Student: A tryptophan, flanked by a phenylalanine and an arginine, marks a strand in the site on this target, an AraC family transcriptional regulator from Xanthocytophaga.

Target sequence: MPNLDIITDSKESIQHSFDRIATDLIHNWHLKVNDTLYSFTEIEFYFFMTDIHQDTASREHNYDKGFWRFHQKGLDITFQSQDNSDGGILIRGLKTHTEYINGPVLVLEHIFRKMDSIIMLNKEFGLVLKPEPSDELIYKTQRHGLPHNPENEFKEELYRYFINLEHWNKRHINPLEKARIRKNSVLVGNS

Starting minibinder: RRRRVRDVDELREEFEEIYEENREELEKMPKSKYGRLLYLGVAVAAAENGNKVVVEIDDDDFDD

The predicted pose of the binder on its target:
Amino acid sequence: MPNLDIITDSKESIQHSFDRIATDLIHNWHLKVNDTLYSFTEIEFYFFMTDIHQDTASREHNYDKGFWRFHQKGLDITFQSQDNSDGGILIRGLKTHTEYINGPVLVLEHIFRKMDSIIMLNKEFGLVLKPEPSDELIYKTQRHGLPHNPENEFKEELYRYFINLEHWNKRHINPLEKARIRKNSVLVGNS
Amino acid sequence: RRRRVRDVDELREEFEEIYEENREELEKMPKSKYGRLLYLGVAVAAAENGNKVVVEIDDDDFDD
């Protein structure tokens, strides 16, 4: 499992933790489903912490870190729940060697099809290290489709990380959103 | 309280029960319409590989 620890000293330390985790997932890890190796192409961070980071877009939970949380809007990897904090990482996009899949529900559907059968024993699913780290440029932008909540001060934070926007499946992203992402994205840099 | 399924055997039994109870209906529809069974199928695979898994899907979420 990747290191999912968040340094919660400040808003900035939380955001640096997101940059680190996103870089690790994208550059160092595959999601393996049977004979298919996926790379992460788009992930979104959600983290609520009383006082320091009250992001109400984050869905509350009481699970330990590293759970795969399946829900109507997709698949998350959980952060550690504590008395005053919780959160997770929504998987919005994956790629294989031949195609990009963009959309959190489309990602789950693609994974399900790679299982080939509804009932089978010995299915493989999990994170595996890449033989060599990849080196794609990682960008971040505003999260997609958040519910309207004028009291959420974190609504516009750049918690959506992605790579290779120009290679995304044209059927999965409309041109207006693609242009907006391009215009508003910031390169995840060394500090 | 606690989520319905926490270990592999419980997940597999729930998946198989739902599939068998709905077999005729499921065989008539495309996989994109499987709803809850889709998520349970992926969740079962994840749990069988030693991953920690939770499913937070209401039955009402799939009536559409």
């Amino acid at each position: 499992m990747p290191n999912l620890d968040i340094i919660t000293d400040s808003k900035e330390s939380i955001q640096h933790s997101f940059d680190r985790i996103a870089t690790d997932l994208i550059h160092n890890w595959h999601l393996k489903v049977n004979d298919t190796l996926y790379s992460f192409t788009e992930i979104e961070f959600y983290f609520f912490m009383t006082d320091i980071h009250q992001d109400t877009a984050s869905r509350e939970h009481n699970y330990d870190k590293g759970f795969w949380r399946f829900h109507q809007k997709g698949l998350d990897i959980t952060f550690q729940s504590q008395d005053n904090s919780d959160g997770g990482i929504l998987i919005r996009g994956l790629k294989t060697h031949t195609e990009y899949i963009n959309g959190p529900v489309l990602v789950l559907e693609h994974i399900f099809r790679k299982m080939d059968s509804i009932i089978m024993l010995n299915k493989e699913f999990g994170l595996v290290l890449k033989p060599e780290p990849s080196d794609e440029l990682i960008y971040k932008t505003q999260r997609h489709g958040l519910p309207h909540n004028p009291e959420n001060e974190f609504k516009e934070e750049l918690y959506r990380y992605f790579i290779n926007l120009e290679h995304w499946n044209k059927r999965h992203i409309n041109p207006l959103e693609k242009a907006r992402i391009r215009k508003n994205s910031v390169l995840v840099g060394n500090s | 309280r606690r989520r319905r399924v926490r270990d592999v055997d419980e997940l597999r039994e729930e998946f198989e029960e739902i599939y068998e109870e709905n077999r005729e209906e499921l065989e008539k529809m495309p996989k994109s319409k499987y709803g809850r069974l889709l998520y349970l199928g992926v969740a079962v695979a994840a749990a069988e590989n030693g991953n920690k898994v939770v499913v937070e899907i209401d039955d009402d979420d799939f009536d559409d």

How do the two meet?

Tutor: The binder's strand pairs with the target's backbone at that tryptophan, Trp68, and at Phe70. The binder's second helix covers a hydrophobic patch including the target's Phe70, Phe112, Met115 and Phe125. Every structure and binding effect here is computed by a prediction model, not measured.

Student: Each step mutates the binder's parent sequence, the best so far. Is Gly41Phe/Val53Lys predicted to gain affinity?

Tutor: No, predicted affinity falls, and the parent stays. Gly41 grazes the target's Phe112 and Met115, while Val53 rests on its Phe70. The variant has no reliable placement, so I can only infer that a ring crowds the helix or a charge sits poorly beside Phe70.

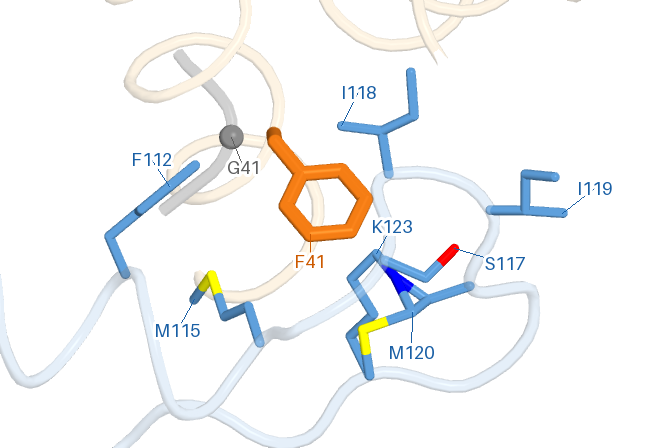
Gly41Phe near Phe112 and Met115, with the old side chain gray, the new one orange and target residues blue. In every panel, a dashed line is a polar contact in that particular model; some don't hold up in repeat predictions, and the text doesn't count them.

Student: Verdict on Val42Trp/Ala45Gly?

Tutor: Detrimental, by prediction. Val42 nestles among the target's Phe70, Ile111, Phe112, Met115 and Phe125, and Ala45 meets its Met115 and Lys123. No dependable complex emerges. Tryptophan may be too large, and glycine may loosen the helix.

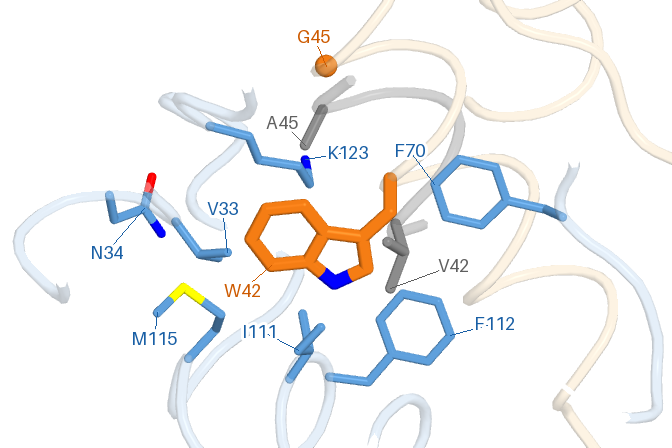
Val42Trp/Ala45Gly with the target's Phe70, Phe112 and Met115.

Student: Is Arg3Gln/Tyr19Phe/Ala46Ser/Asn49Leu predicted to bind less well than the parent?

Tutor: Yes, weaker binding is predicted. In the parent, Arg3 hydrogen-bonds to the target's Tyr63, Tyr19 touches its Ile118 and Ile119, and Ala46 its Phe125. Asn49 hydrogen-bonds to the target backbone at Lys123 and Phe125, which leucine's side chain cannot do. That is one possible cause, but the variant's position is uncertain.

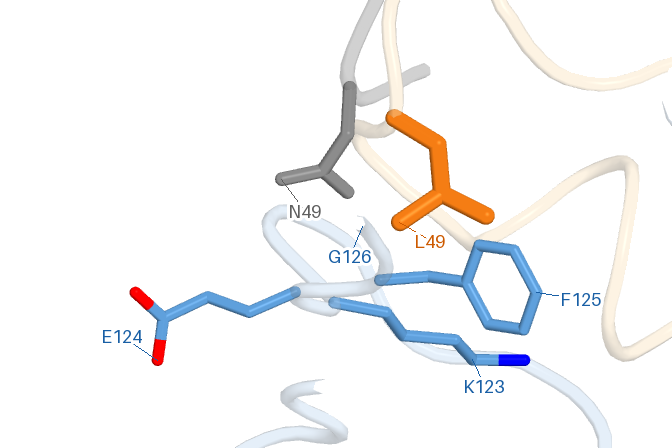
Asn49Leu, laid onto the earlier design's pose, near the target's Lys123 and Phe125.

Student: Does Leu38Ser/Val42Trp/Ala45Asp/Asn51Gln raise predicted affinity?

Tutor: No, it lowers it, again without a trustworthy arrangement. Serine shortens the side chain lying against the target's Glu109 and Phe112, tryptophan returns to a tight spot, and aspartate brings charge near its Met115. Glutamine may overreach Asn51's hydrogen bonds to the target's Trp68 and Phe125 backbone.

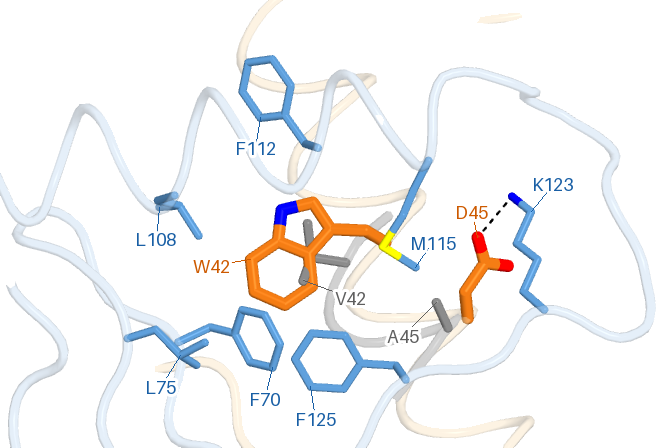
Val42Trp/Ala45Asp with the target's Phe70, Phe112, Met115 and Lys123.

Student: What is the verdict on Ala43Ile/Asn51Ile?

Tutor: Predicted to be detrimental, so the starting design remains the parent. Ala43 lies against the target's Phe70, perhaps with little room to grow, and isoleucine cannot replace Asn51's side-chain hydrogen bonds. The model finds no convincing fit, and either mutation could be responsible.

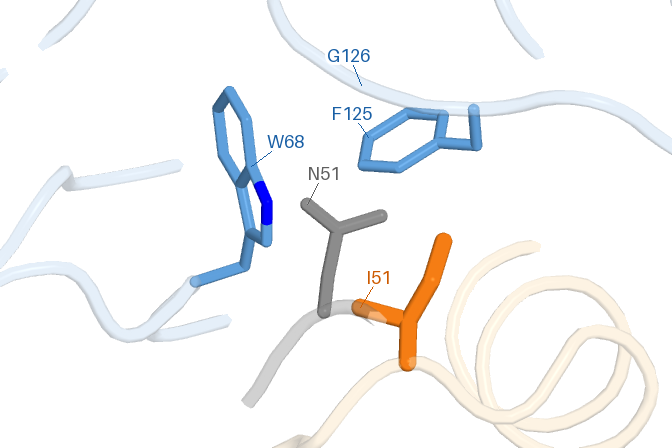
Asn51Ile beside the target's Trp68 and Phe125.

Student: Is weaker binding expected from Gly35Phe/Val54Ile?

Tutor: No, better binding is expected, and this becomes the parent sequence. Gly35 has no lasting partner, whereas Phe35 reaches the target's Val105. Ile54 keeps valine's strand pairing and its packing on the target's Tyr63, Phe67 and Arg69. The binder's Tyr34 also gains a hydrogen bond to the target's Glu109, and Leu37 replaces Lys31 against its Phe112. Extra buried hydrophobic surface plausibly helps, though neither mutation can take sole credit.

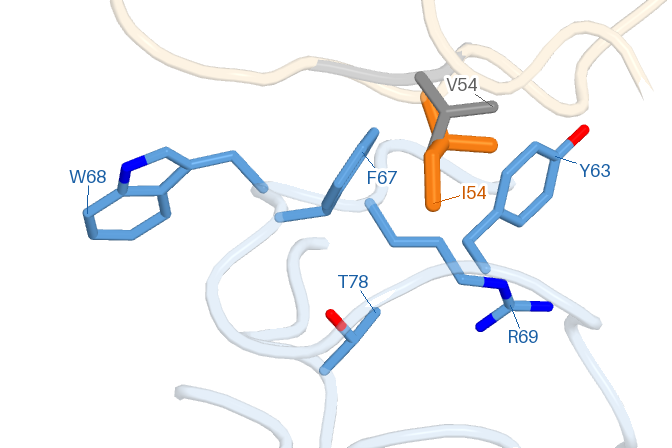
Val54Ile with the target's Tyr63, Phe67 and Arg69.

Student: Is Arg4Gln/Leu38Ile/Asn51Pro/Glu56Asn a predicted gain in affinity?

Tutor: No, it is a large predicted loss, with no settled binding mode. Arg4 only brushes the target's Tyr63, but Leu38 packs against its Leu108, Glu109 and Phe112, where isoleucine may fit differently. Proline removes Asn51's amide, and Asn56 lacks the charge for Glu56's salt bridge to the target's Arg69.

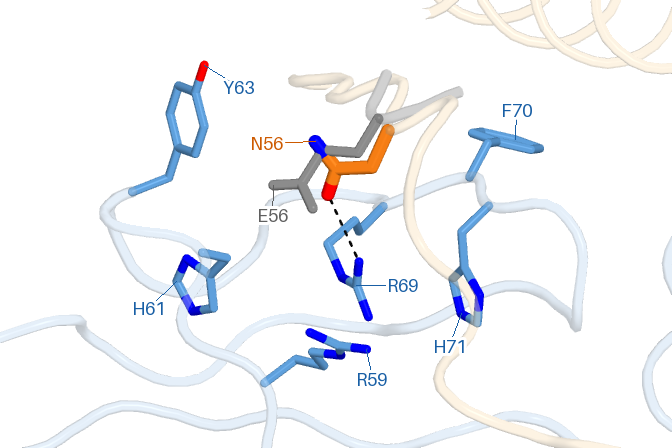
Glu56Asn near the target's Arg69 and Phe70.

Student: Your verdict on Leu37Ala/Lys52Gly/Glu56Ser/Phe62Val?

Tutor: Detrimental in the model, so it is dropped. The strand pairing survives, but Ala37 hardly reaches the target's Phe112, Gly52 gives up its Phe67, and Val62 loses its Gln72. Ser56 trades the salt bridge with the target's Arg69 for a hydrogen bond. Despite some new contacts elsewhere, the shorter side chains seem to leave a thinner interface.

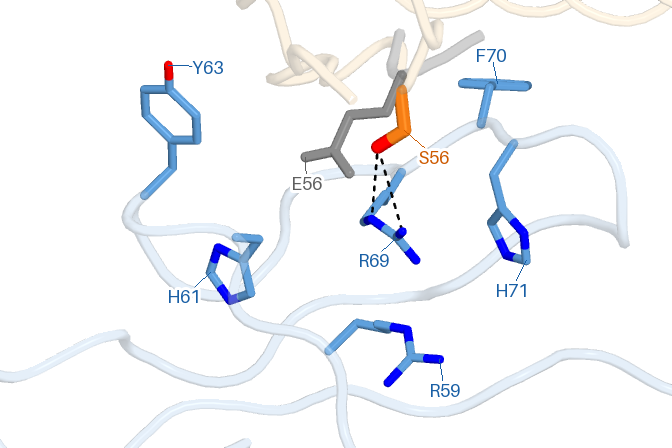
Glu56Ser with the target's Arg69 and Phe70.

Student: Would one anticipate poorer predicted binding from Ala46Gly/Lys52Asn?

Tutor: Yes, much poorer binding is predicted. Asn52 retains lysine's contacts with the target's Phe67 and Trp68, but Gly46 loses its Phe125. The binder shifts, and its second helix sheds further contacts. Alanine's methyl group may help seat that helix, although the two mutations are not separated.

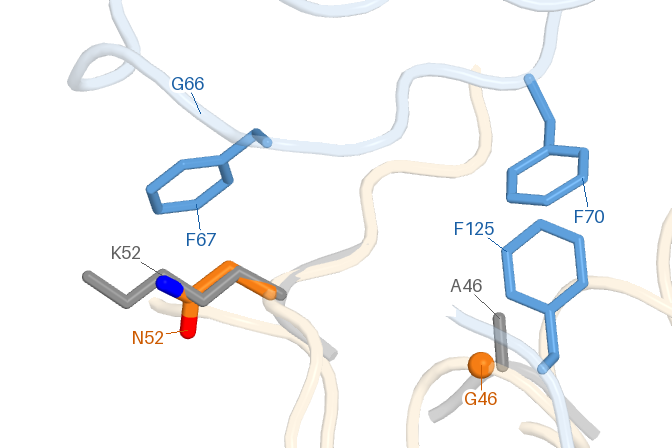
Lys52Asn/Ala46Gly near the target's Phe67, Phe70 and Phe125.

Student: Does the model give Leu38Gln/Tyr39Leu higher affinity?

Tutor: Yes, predicted affinity improves, making this the parent sequence. Gln38 keeps only the target's Phe112 among leucine's partners. Leu39 gives up tyrosine's hydrogen bonds to the target backbone at His71 and Gln72, but holds Phe70, His71 and Leu108 and adds Phe112. The binder's Phe35 now also meets that ring, and Ala46 reaches the target's Phe70, while Tyr34 loses its Glu109. I infer that snugger packing around the two target rings outweighs the lost hydrogen bonds.

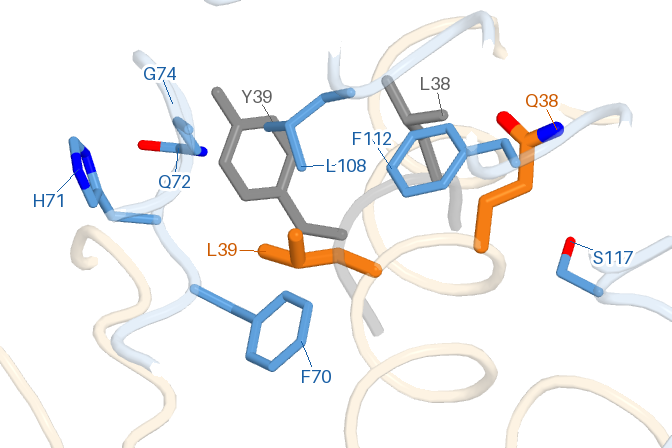
Tyr39Leu/Leu38Gln with the target's Phe70, His71, Leu108 and Phe112.

Student: Verdict on Tyr19Trp/Leu37Lys/Ala43Leu/Asp58Glu?

Tutor: Strongly detrimental, by prediction, and the binder cannot be placed with confidence. Tyr19 and Leu37 both lean on the target's Ile118, where extra bulk or charge may be unwelcome. Leu43 could crowd the target's Phe70. Asp58 merely skims its Gln72, making that mutation a less obvious suspect.

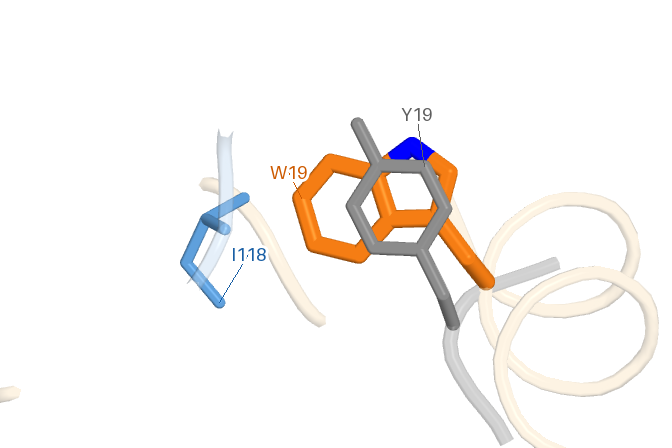
Tyr19Trp, laid onto the earlier design's pose, beside the target's Ile118.

Student: Is Gln38Leu/Val42Ala expected to bind less well than the parent?

Tutor: Yes, weaker binding is expected, and the parent stays. Leu38 keeps the target's Phe112, adds its Ile118 and forms a backbone hydrogen bond to its Ser117. Ala42 holds the target's Phe112 and Met115 but loses Phe70, Ile111 and Phe125. In this combination, the patch may be underfilled.

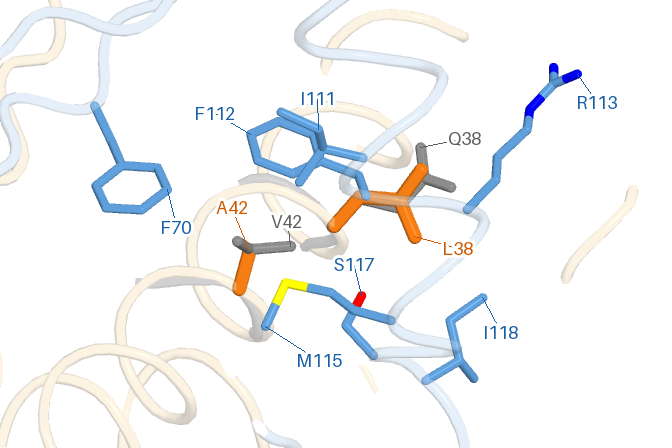
Val42Ala/Gln38Leu with the target's Phe70, Phe112, Ser117 and Ile118.

Student: Is affinity predicted to rise with Arg3Lys/Val42Ser/Ala43Thr/Lys52Leu?

Tutor: No, it is predicted to fall sharply, with no credible complex. Arg3 scarcely reaches the target's His61, while Lys52 hydrogen-bonds to its Lys65 backbone, a bond leucine's side chain cannot make. Serine and threonine bring hydroxyls to positions facing the target's Phe70, where burying them is probably costly.

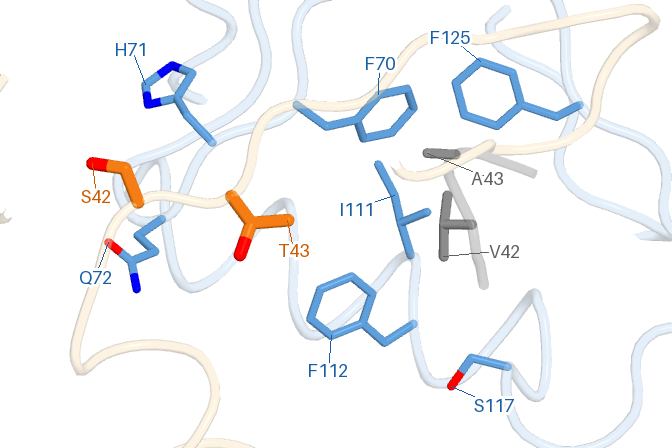
Val42Ser/Ala43Thr, laid onto the earlier design's pose, near the target's Phe70 and Phe112.

Student: And the verdict on Leu39Tyr/Asn51Met?

Tutor: Predicted to be very detrimental, with the binder's position unresolved. Tyrosine replaces the leucine between the target's Phe70 and Phe112, but earlier parents accommodate it. That points suspicion, without proof, at methionine, which cannot reproduce Asn51's bonds to the target's Trp68 and Phe125.

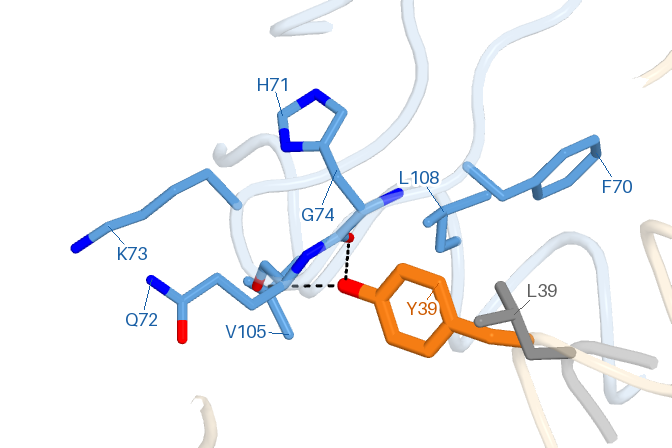
Leu39Tyr near the target's Phe70, His71 and Leu108.

Student: Is Arg3Lys/Glu25Gly/Val42Ala/Ala45Val predicted to bind less well?

Tutor: No, better binding is predicted, and it becomes the parent sequence. Lys3 settles against the target's Tyr63, while position 25 has no steady partner before or after. Ala42 again loses the target's Ile111 and Phe125, but this time keeps Phe70 alongside Phe112 and Met115. Val45 adds the target's Met120 to alanine's Met115 and Lys123. Growth at 45 may offset shrinkage at 42, which would explain why Ala42 fares differently here.

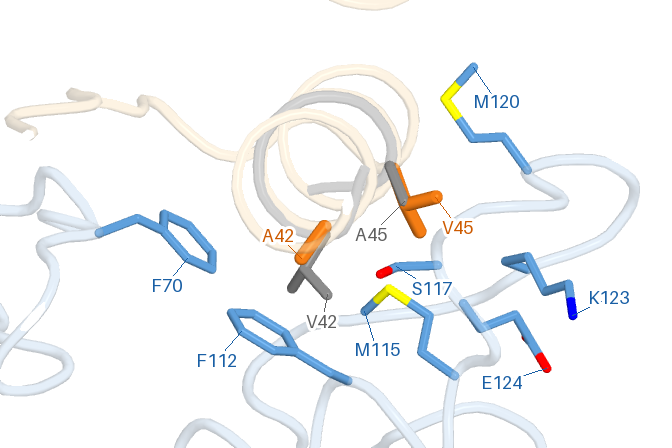
Val42Ala/Ala45Val with the target's Phe70, Phe112, Met115 and Met120.

Student: Which design is best overall?

Tutor: That one, with a confidently modelled interface and far better predicted binding than the start. It carries Arg3Lys/Glu25Gly/Gly35Phe/Leu38Gln/Tyr39Leu/Val42Ala/Ala45Val/Val54Ile.

Final sequence: RRKRVRDVDELREEFEEIYEENREGLEKMPKSKYFRLQLLGAAVVAAENGNKVIVEIDDDDFDD

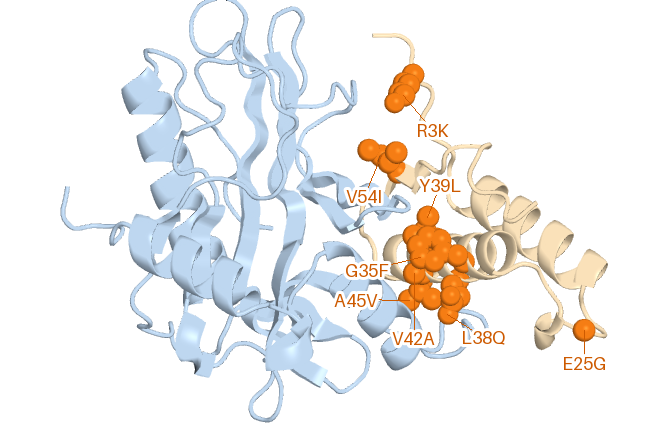
The final complex, with the target pale blue, the binder pale orange and side chains that differ from the start as orange spheres.

Student: What does this target want from a binder?

Tutor: The predictions favor a paired strand beside a closely fitted helix. On the binder's strand, that means a branched hydrophobic residue at 54 against the target's Tyr63 and Phe67, and glutamate at 56 facing its Arg69. Just before the strand, they favor Asn49 and Asn51 for hydrogen bonds to the target's backbone and Trp68, and Lys52 along its Phe67.

On the binder's helix, they favor Phe35, Gln38 and Leu39 around the target's Phe112, small nonpolar residues at 42, 43 and 46 against its Phe70, and valine at 45 toward its Met115 and Met120. The binder's Tyr19 and Leu37 cover the target's Ile118.

Since mutations always come in groups, the cautions are inferences too. The predictions argue against tryptophan or serine at 42, anything larger than alanine at 43, glycine at 45 or 46, charge in the hydrophobic patch, and replacing Asn51 or Glu56.